# Minibinder design notes: an amino acid-binding protein from Actinomycetes bacterium

The target was an amino acid-binding protein from Actinomycetes bacterium; the sequence below may be only one domain of it. The binder was a 63-residue minibinder with two helices joined by a loop. Every structure here was modelled, and whether a change helped, hurt or did nothing was judged by computation, not at the bench.

Target sequence: MTRRFVITAVGDDRPGIVAAFTGALLELEANLEDTAMTLLEGQFAMVLVIAVPMGEVAEVRDALSAVSRSFGLMVDVREPGSAALVPTGRQFSLTVYGADHSGIVHRVAAVLAGLDVNVVDLATRVIGRDNVTPVYAMLLDLCVPDAVGDDALRAALDEVAGELGVDCTLRAIDADIF

Starting design: DDDGEELFLWIISKGFRKYLRRRGFSERASDDDDDDDELRELLPEFLRENFEFLSEIFKIIFR

Computed backbone of the complex, before any changes:
Amino acid sequence: MTRRFVITAVGDDRPGIVAAFTGALLELEANLEDTAMTLLEGQFAMVLVIAVPMGEVAEVRDALSAVSRSFGLMVDVREPGSAALVPTGRQFSLTVYGADHSGIVHRVAAVLAGLDVNVVDLATRVIGRDNVTPVYAMLLDLCVPDAVGDDALRAALDEVAGELGVDCTLRAIDADIF
Amino acid sequence: DDDGEELFLWIISKGFRKYLRRRGFSERASDDDDDDDELRELLPEFLRENFEFLSEIFKIIFR
């Protein structure tokens, strides 16, 4: 009976982490179904979805314990709930740009949360020198429920952008655009 | 202004990485000569297909 597990790994980045993890997964005969990994300020963070034939959570944890110890990583293994996660909604890209100040991410995220819009990906960048107001950009990938119309989404984002003094650009995502 | 240029290039870089990911290219692809040639042709295609969107962002940044 194939069982699915979600693995989270966090810690200081070192060469060979991905190779060691995937090596352990091969020993479990695991199928790697999905991966998201990032490096930020020398910190490694990765989330994996695996499928294991005849797998038990204890066996998965045991197989990964050596990798965890060798690399000094915090590793968590969970079995997802009985209900399968099915992505629903329309995909959008949102760019936010303006003078940097506190609260931009929170205010935009709060508006999106009030509309049940899920943030699937988030990247931010601040650029500036001493004596110059920094500029800020935020890139979001959104999953928008069908109940939320495009006009309502645009209106809410325009309103919060005006309050923040920033510019927003919103565009539907398909395979040929970013 | 140097800060606007750097930020615009960062936006392009992030967008292009997402474009590649949606087409099945790995961010950690090896130095395969066939993959490298294909990647070089994809950047101009990305820029052409996203020209209006990137132009809108450009106008906002450099207004």

## The site

The binder lay across a face of target strands. Its middle was greasy, with Tyr97, Ile127, Val135, Ala137 and Leu139. Charged target residues surrounded this patch: Asp121 and Asp141, Arg125, Asp167 and Arg171.

In the starting design, helix 1 supplied Leu7, Trp10 and Ile11 to the greasy middle, while Lys18 and Arg22 paired with target acids. Helix 2 laid Phe53, Ile57 and Ile61 along Thr95, Tyr97 and Thr169, and Phe46 reached target Phe178. Below, "the parent" means the best design so far, and each variant was built from it.

## 1. F46S

Phe46, on helix 2 of the binder, packed against target Phe178 near the end of the target chain. The change put a small polar serine there.

When F46S was introduced into the parent, predicted binding declined, so the parent was kept. The model of the variant was too uncertain to read contacts from. A likely reason is that serine is too small and polar to replace one aromatic ring resting on another.

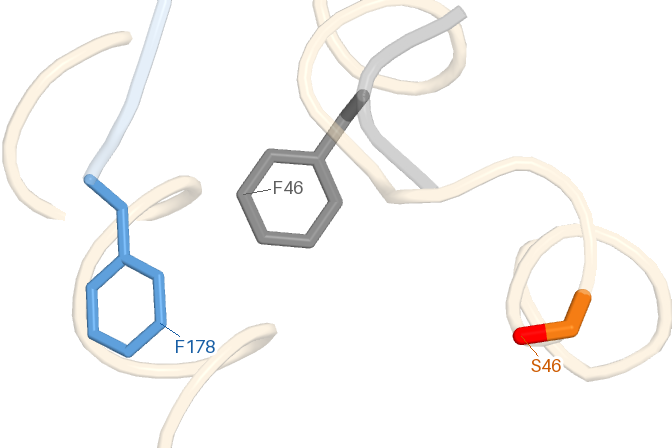
F46S laid onto the parent's pose, with target Phe178; the old side chain is gray, the new one orange and the target residue blue. Dashes in these pictures mark polar contacts in a single prediction; the description keeps to bonds found in a majority of the models.

## 2. E56K

Glu56, on helix 2, rested on target Thr169. The change reversed its charge.

The effect of E56K on predicted target engagement was comparable to the parent, which stayed in place. Lys56 still rested on Thr169, and Asn50 gained a hydrogen bond to the backbone of Asp176. Thr169 is uncharged, which may be why the sign of the charge mattered little.

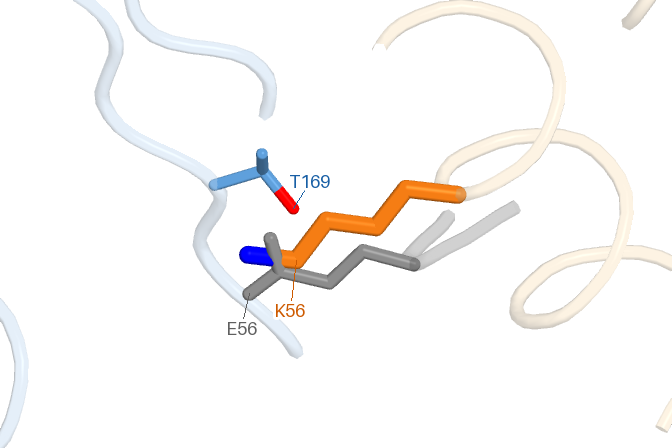
Close-up of E56K beside target Thr169.

## 3. K18F and F25Y

Lys18, on helix 1, formed salt bridges with target Asp121 and Asp141. Phe25, in the loop, had no steady contact with the target. This variant made both aromatic swaps together.

According to the prediction, the pair made the binder far better at holding the target, and it became the new parent. Phe18 packed on Leu122, Leu139 and Leu140 as well as the two aspartates, while binder Arg21 picked up a salt bridge with Asp121. Tyr25 still touched nothing steadily, so Phe18 probably did most of the work by covering greasy surface, though the two were not tested apart.

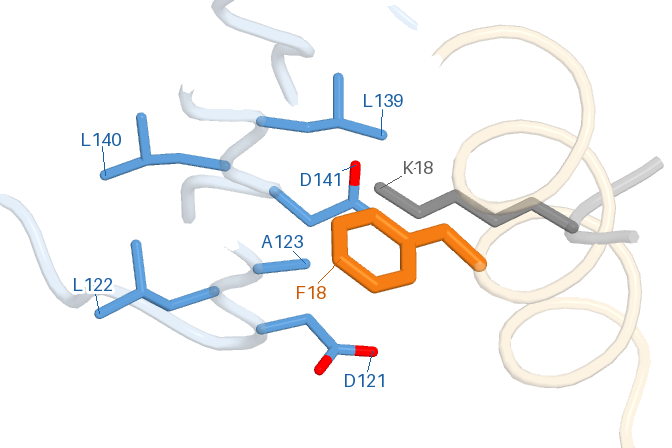
Close-up of K18F with target Asp121, Leu122, Ala123, Leu139, Leu140 and Asp141.

## 4. F53Y

Phe53, on helix 2, packed on target Ser93, Thr169, Leu170 and Arg171. The change kept the ring and added a hydroxyl.

One would expect the F53Y variant to bind the target more tightly than its parent; the predicted gain was plain, and it was carried forward. Tyr53 stayed packed on Ser93, Thr169 and Arg171, and hydrogen-bonded to both the side chain and the backbone of Thr95. The hydroxyl probably suited this polar stretch, where phenylalanine had nothing to offer a hydrogen-bonding partner.

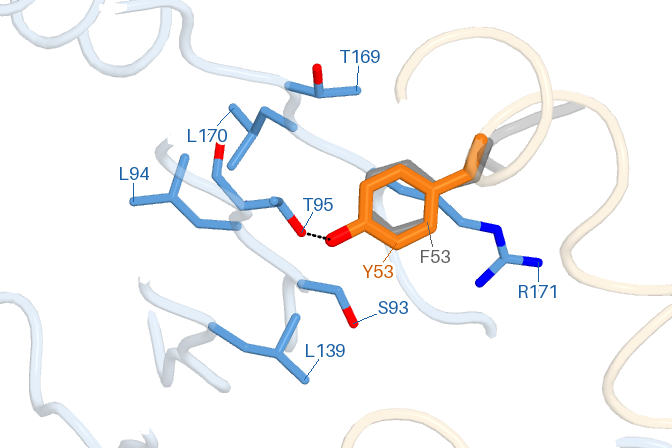
Close-up of F53Y with target Ser93, Leu94, Thr95, Leu139, Thr169, Leu170 and Arg171.

## 5. R21M and S26V

Arg21, at the end of helix 1, formed a salt bridge with target Asp121, and Ser26, in the loop, packed on target Asp34. Both became uncharged, greasy residues.

Placed in the parent, the two changes shifted predicted binding unfavorably, and the parent stood. Met21 kept only a marginal contact with Asp121, and Val26 only grazed Asp34 and Thr35. Losing a positive charge opposite an aspartate is the likelier cause, but the pair cannot be split.

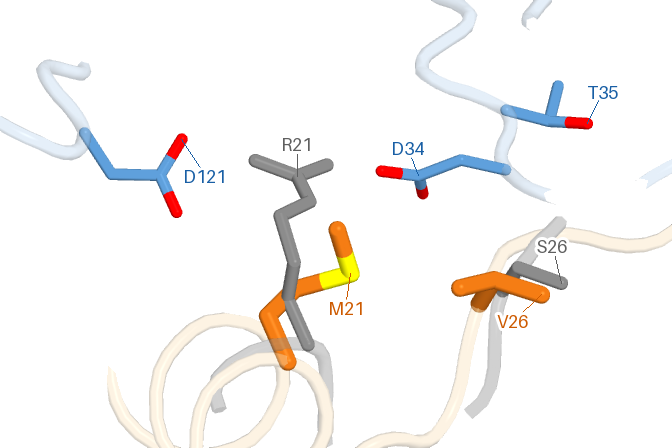
Close-up of R21M and S26V with target Asp34, Thr35 and Asp121.

## 6. R22G and I61V

Arg22, on helix 1, formed a salt bridge with target Asp141 and packed on Ile173. Ile61, on helix 2, packed on Tyr97. The first change removed a whole side chain; the second trimmed one slightly.

With R22G and I61V introduced together, predicted binding declined sharply, and the parent was retained. Gly22 had no steady contact with the target, whereas Val61 still packed on Tyr97. The contacts point to the lost arginine, without proving it.

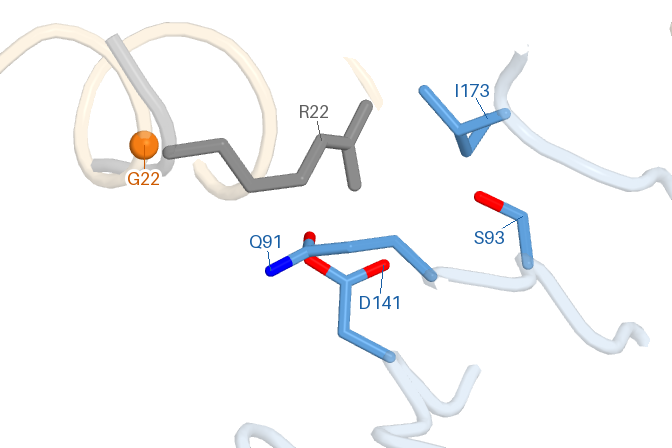
Close-up of R22G with target Gln91, Ser93, Asp141 and Ile173.

## 7. Y53F and I57L

Tyr53 hydrogen-bonded to target Thr95 and packed on Ser93, Thr169 and Arg171. Its helix 2 neighbor Ile57 packed on Thr95 and Thr169. This variant took the hydroxyl back off residue 53 and reshaped residue 57.

Predicted target engagement was much reduced relative to the parent, which was kept. Phe53 held only Thr169 and Arg171, and Leu57 made slight contact with Thr95 alone. Y53F by itself would have restored the previous parent, which trailed by less, so I57L probably added to the loss.

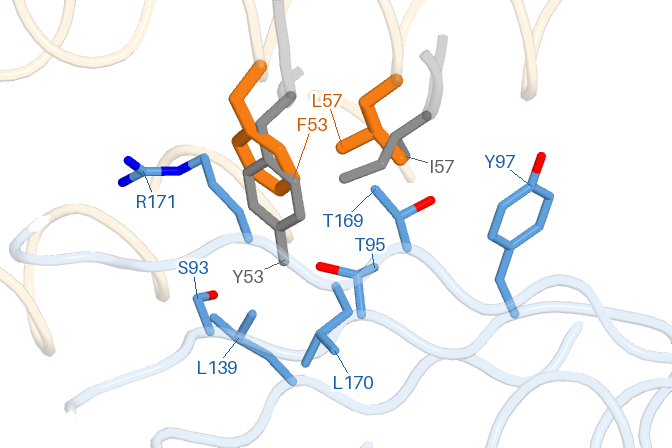
Close-up of Y53F and I57L with target Ser93, Thr95, Tyr97, Leu139, Thr169, Leu170 and Arg171.

## 8. D3N and P44A

Asp3, near the start of helix 1, packed on target Ile127. Pro44, on helix 2, had no steady target contact. The changes removed a charge and a proline.

According to the prediction, the binder became no better or worse at holding the target, and the parent did not change. Asn3 still packed on Ile127 and gained packing and a hydrogen bond with Arg129; Ala44 touched nothing steadily. Asparagine can still hydrogen-bond to an arginine, which may be why the lost charge went unnoticed.

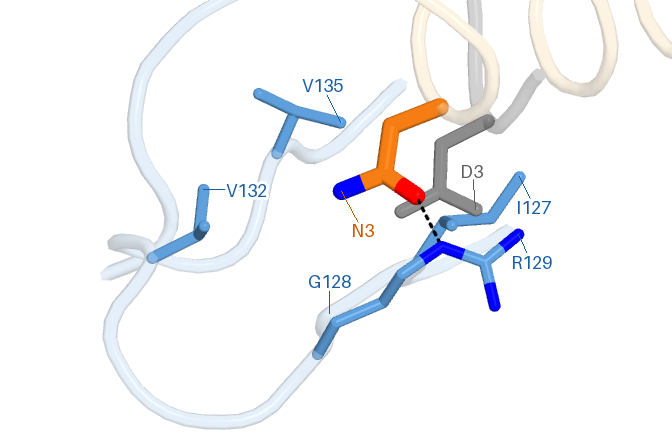
Close-up of D3N with target Ile127, Gly128, Arg129, Val132 and Val135.

## 9. L7F and I60V

Leu7, on helix 1, sat in the greasy middle against target Tyr97, Arg125, Ile127, Val135 and Ala137. Ile60, on helix 2, packed on Tyr97 and Asp167. One side chain grew and the other shrank.

One would expect this variant to bind the target more weakly than the parent, which therefore remained. Phe7 kept all of Leu7's contacts and added Tyr136, and Val60 kept both of its own, but Ile11 lost Ala137. The larger ring may have crowded its neighbors, though the contacts hardly settle it.

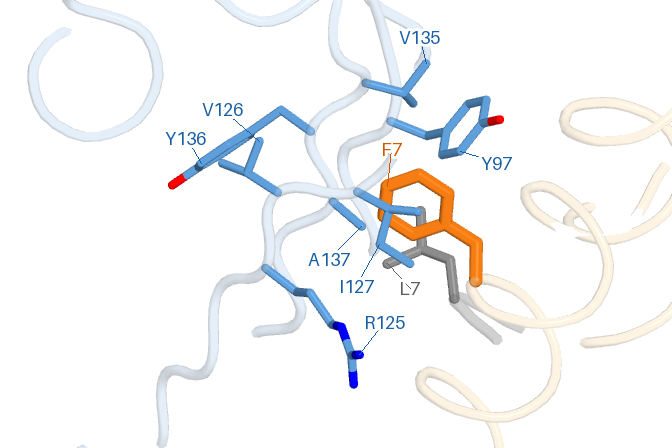
Close-up of L7F with target Tyr97, Arg125, Val126, Ile127, Val135, Tyr136 and Ala137.

## 10. L7I and K14E

The same Leu7 was changed again, this time to an isomer of equal size. Lys14, on helix 1, packed on target Ala123, and its charge was reversed.

Together, the changes shifted predicted binding favorably and plainly, giving a new parent. Ile7 let go of Arg125, gained Tyr136 and kept its other contacts; Glu14 still packed on Ala123, and Arg28 gained Leu32. Ile7 may simply fit the greasy patch better, but the contacts do not show which change mattered.

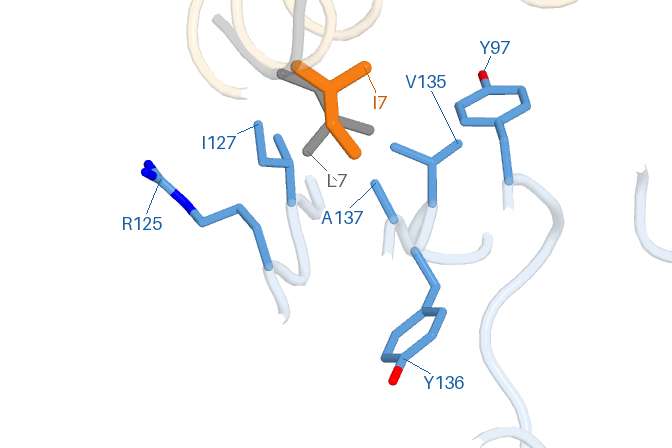
Close-up of L7I with target Tyr97, Arg125, Ile127, Val135, Tyr136 and Ala137.

## 11. E56L

Glu56 still rested on target Thr169. Here it became a greasy leucine.

When E56L was introduced into the parent, predicted binding held steady, and the parent was kept. Leu56 packed on Thr169 as before, while Asp3 gained a hydrogen bond to Asn131 and Arg28 lost Leu32. With only this one contact, the position seems indifferent to side-chain character.

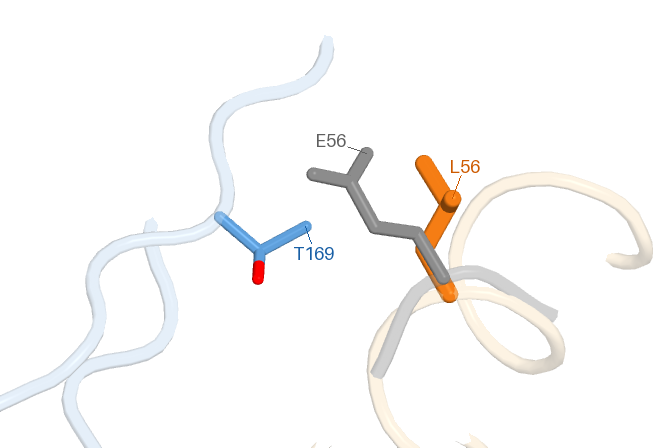
Close-up of E56L beside target Thr169.

## 12. D3E and E14M

Asp3 now formed a salt bridge with target Arg129 and packed on it and on Ile127. Glu14 packed on Ala123. The changes lengthened one acid and replaced the other with a neutral side chain.

Predicted engagement was comparable to the parent's, so nothing was carried forward. Glu3 kept its packing and hydrogen-bonded to the backbone of Arg129 in place of the salt bridge, and Met14 stayed on Ala123. The preserved packing probably explains the small effect.

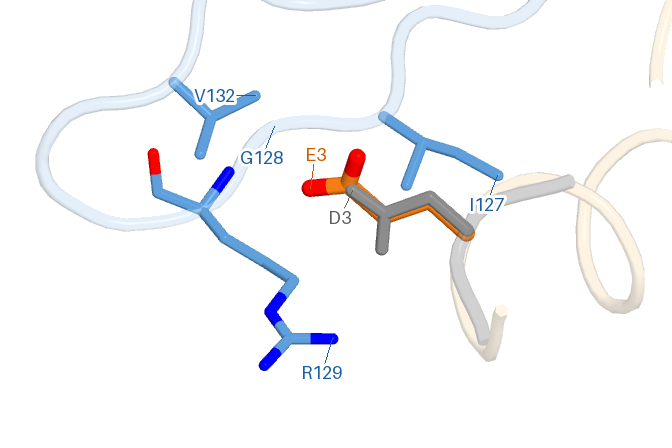
Close-up of D3E with target Ile127, Gly128, Arg129 and Val132.

## 13. N50S and I61V

Asn50, on helix 2, hydrogen-bonded to target Arg171 and packed on it. Ile61 packed on Tyr97. Both side chains were shortened.

By prediction, the binder was no better or worse at holding the target, and the parent remained. Ser50 kept the hydrogen bond but not the packing, and Val61 kept Tyr97. The surviving contacts are the likely reason.

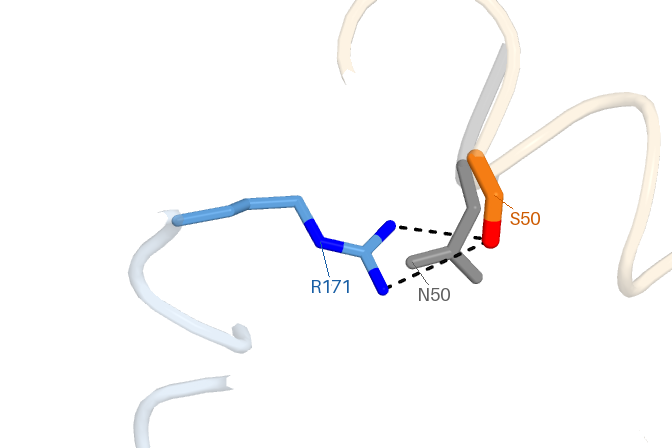
Close-up of N50S beside target Arg171.

## 14. N50S

This variant made the Asn50 change alone, again opposite target Arg171.

One would expect it to bind the target just as tightly as the parent, which was kept. Ser50 again held the hydrogen bond without the packing. Arg28 lost Leu32, and Arg22 came close to Arg171, a like charge, yet neither shift moved the prediction. A small polar group appears to be enough here.

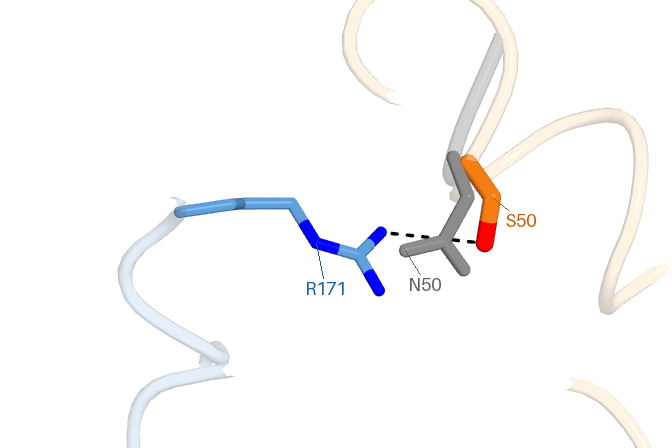
Close-up of N50S alone, beside target Arg171.

## 15. F18Y and R63L

Phe18 packed on target Asp121, Leu122, Ala123, Leu139, Leu140 and Asp141. Arg63, at the binder's end, formed a salt bridge with Asp167. The changes added a hydroxyl to one and took the charge from the other.

Placed in the parent, the pair shifted predicted binding unfavorably, so the parent held. Tyr18 hydrogen-bonded to the backbone of Leu122, Ala123 and Leu139, but no longer packed on Leu122 or Ala123, and Leu63 had no steady contact. The lost charge pairing with Asp167 may have contributed, as may the thinner packing at 18; the two were not separated.

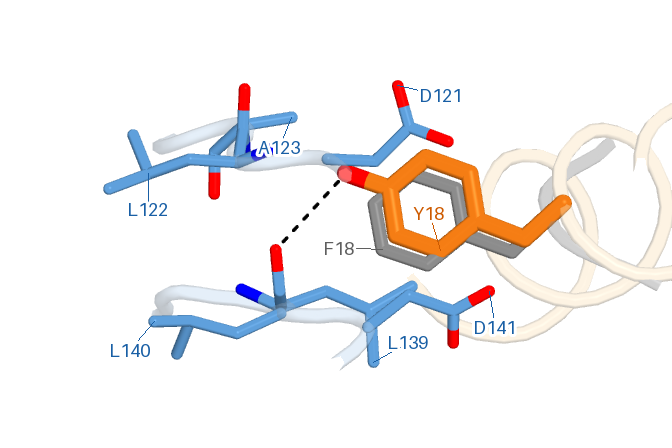
Close-up of F18Y with target Asp121, Leu122, Ala123, Leu139, Leu140 and Asp141.

## 16. I61V

Ile61, packed on target Tyr97, was trimmed to valine with no other change.

When I61V was introduced into the parent, predicted binding held steady, and the parent was not replaced. Val61 kept Tyr97, though Arg28 lost Leu32. Valine is still greasy enough to cover the ring. This also strengthens the case that R22G caused most of the earlier loss when the two were paired, although that test used an earlier parent.

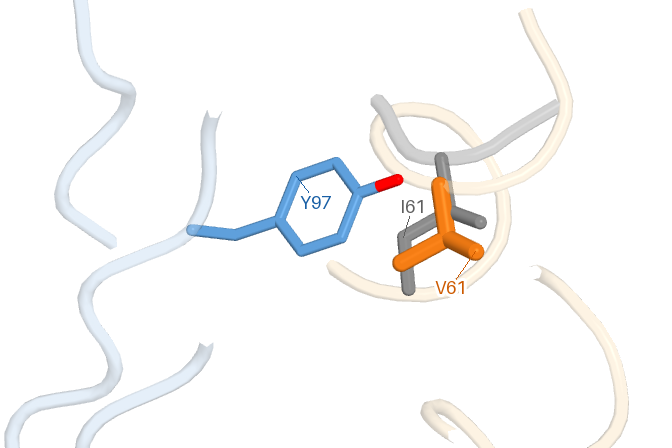
Close-up of I61V beside target Tyr97.

## The final design

The best design was the variant carrying L7I and K14E, on top of K18F, F25Y and F53Y. It was predicted to bind far better than the starting design.

Final design: DDDGEEIFLWIISEGFRFYLRRRGYSERASDDDDDDDELRELLPEFLRENFEYLSEIFKIIFR

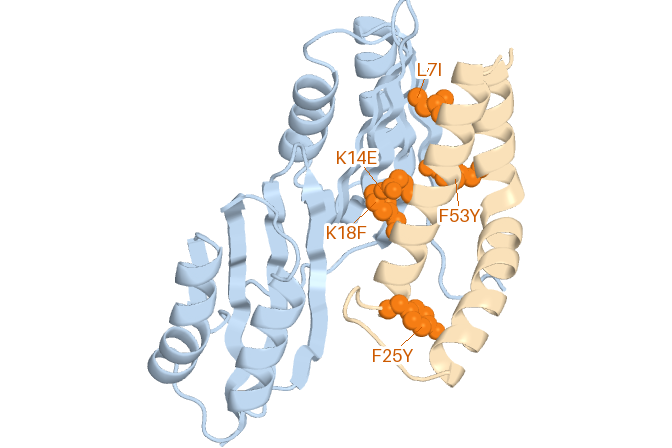
The whole final complex, with the target pale blue, the binder pale orange and the side chains that differ from the start shown as orange spheres.

## What this target wants from a binder

The predictions favor a greasy, well-fitted helix 1 across the middle of the site. At position 18 they favor phenylalanine over the leucines beside Asp121 and Asp141; lysine and tyrosine both trailed it, though each comparison included a second change. At position 7, isoleucine looks best, and phenylalanine fared worse than leucine, again in paired tests.

On helix 2, tyrosine at 53 has the clearest support, because F53Y was tested alone and gained hydrogen bonds to Thr95. Isoleucine at 57 looks worth keeping beside it.

Around the rim, the predictions favor positive charge facing the target's acids: Arg22 at Asp141 above all, and probably Arg21 and Arg63 too. Glycine at 22 and uncharged side chains at 21 and 63 are best avoided, with the caution that each was tested alongside another change. Phe46 mattered in the starting design, but it had no steady contact in the final one, so its value there is unknown.

Positions 3, 50, 56 and 61 tolerated the modest swaps tried, and position 14 accepted methionine in place of glutamate. They offer room to adjust other properties, but little predicted gain in binding.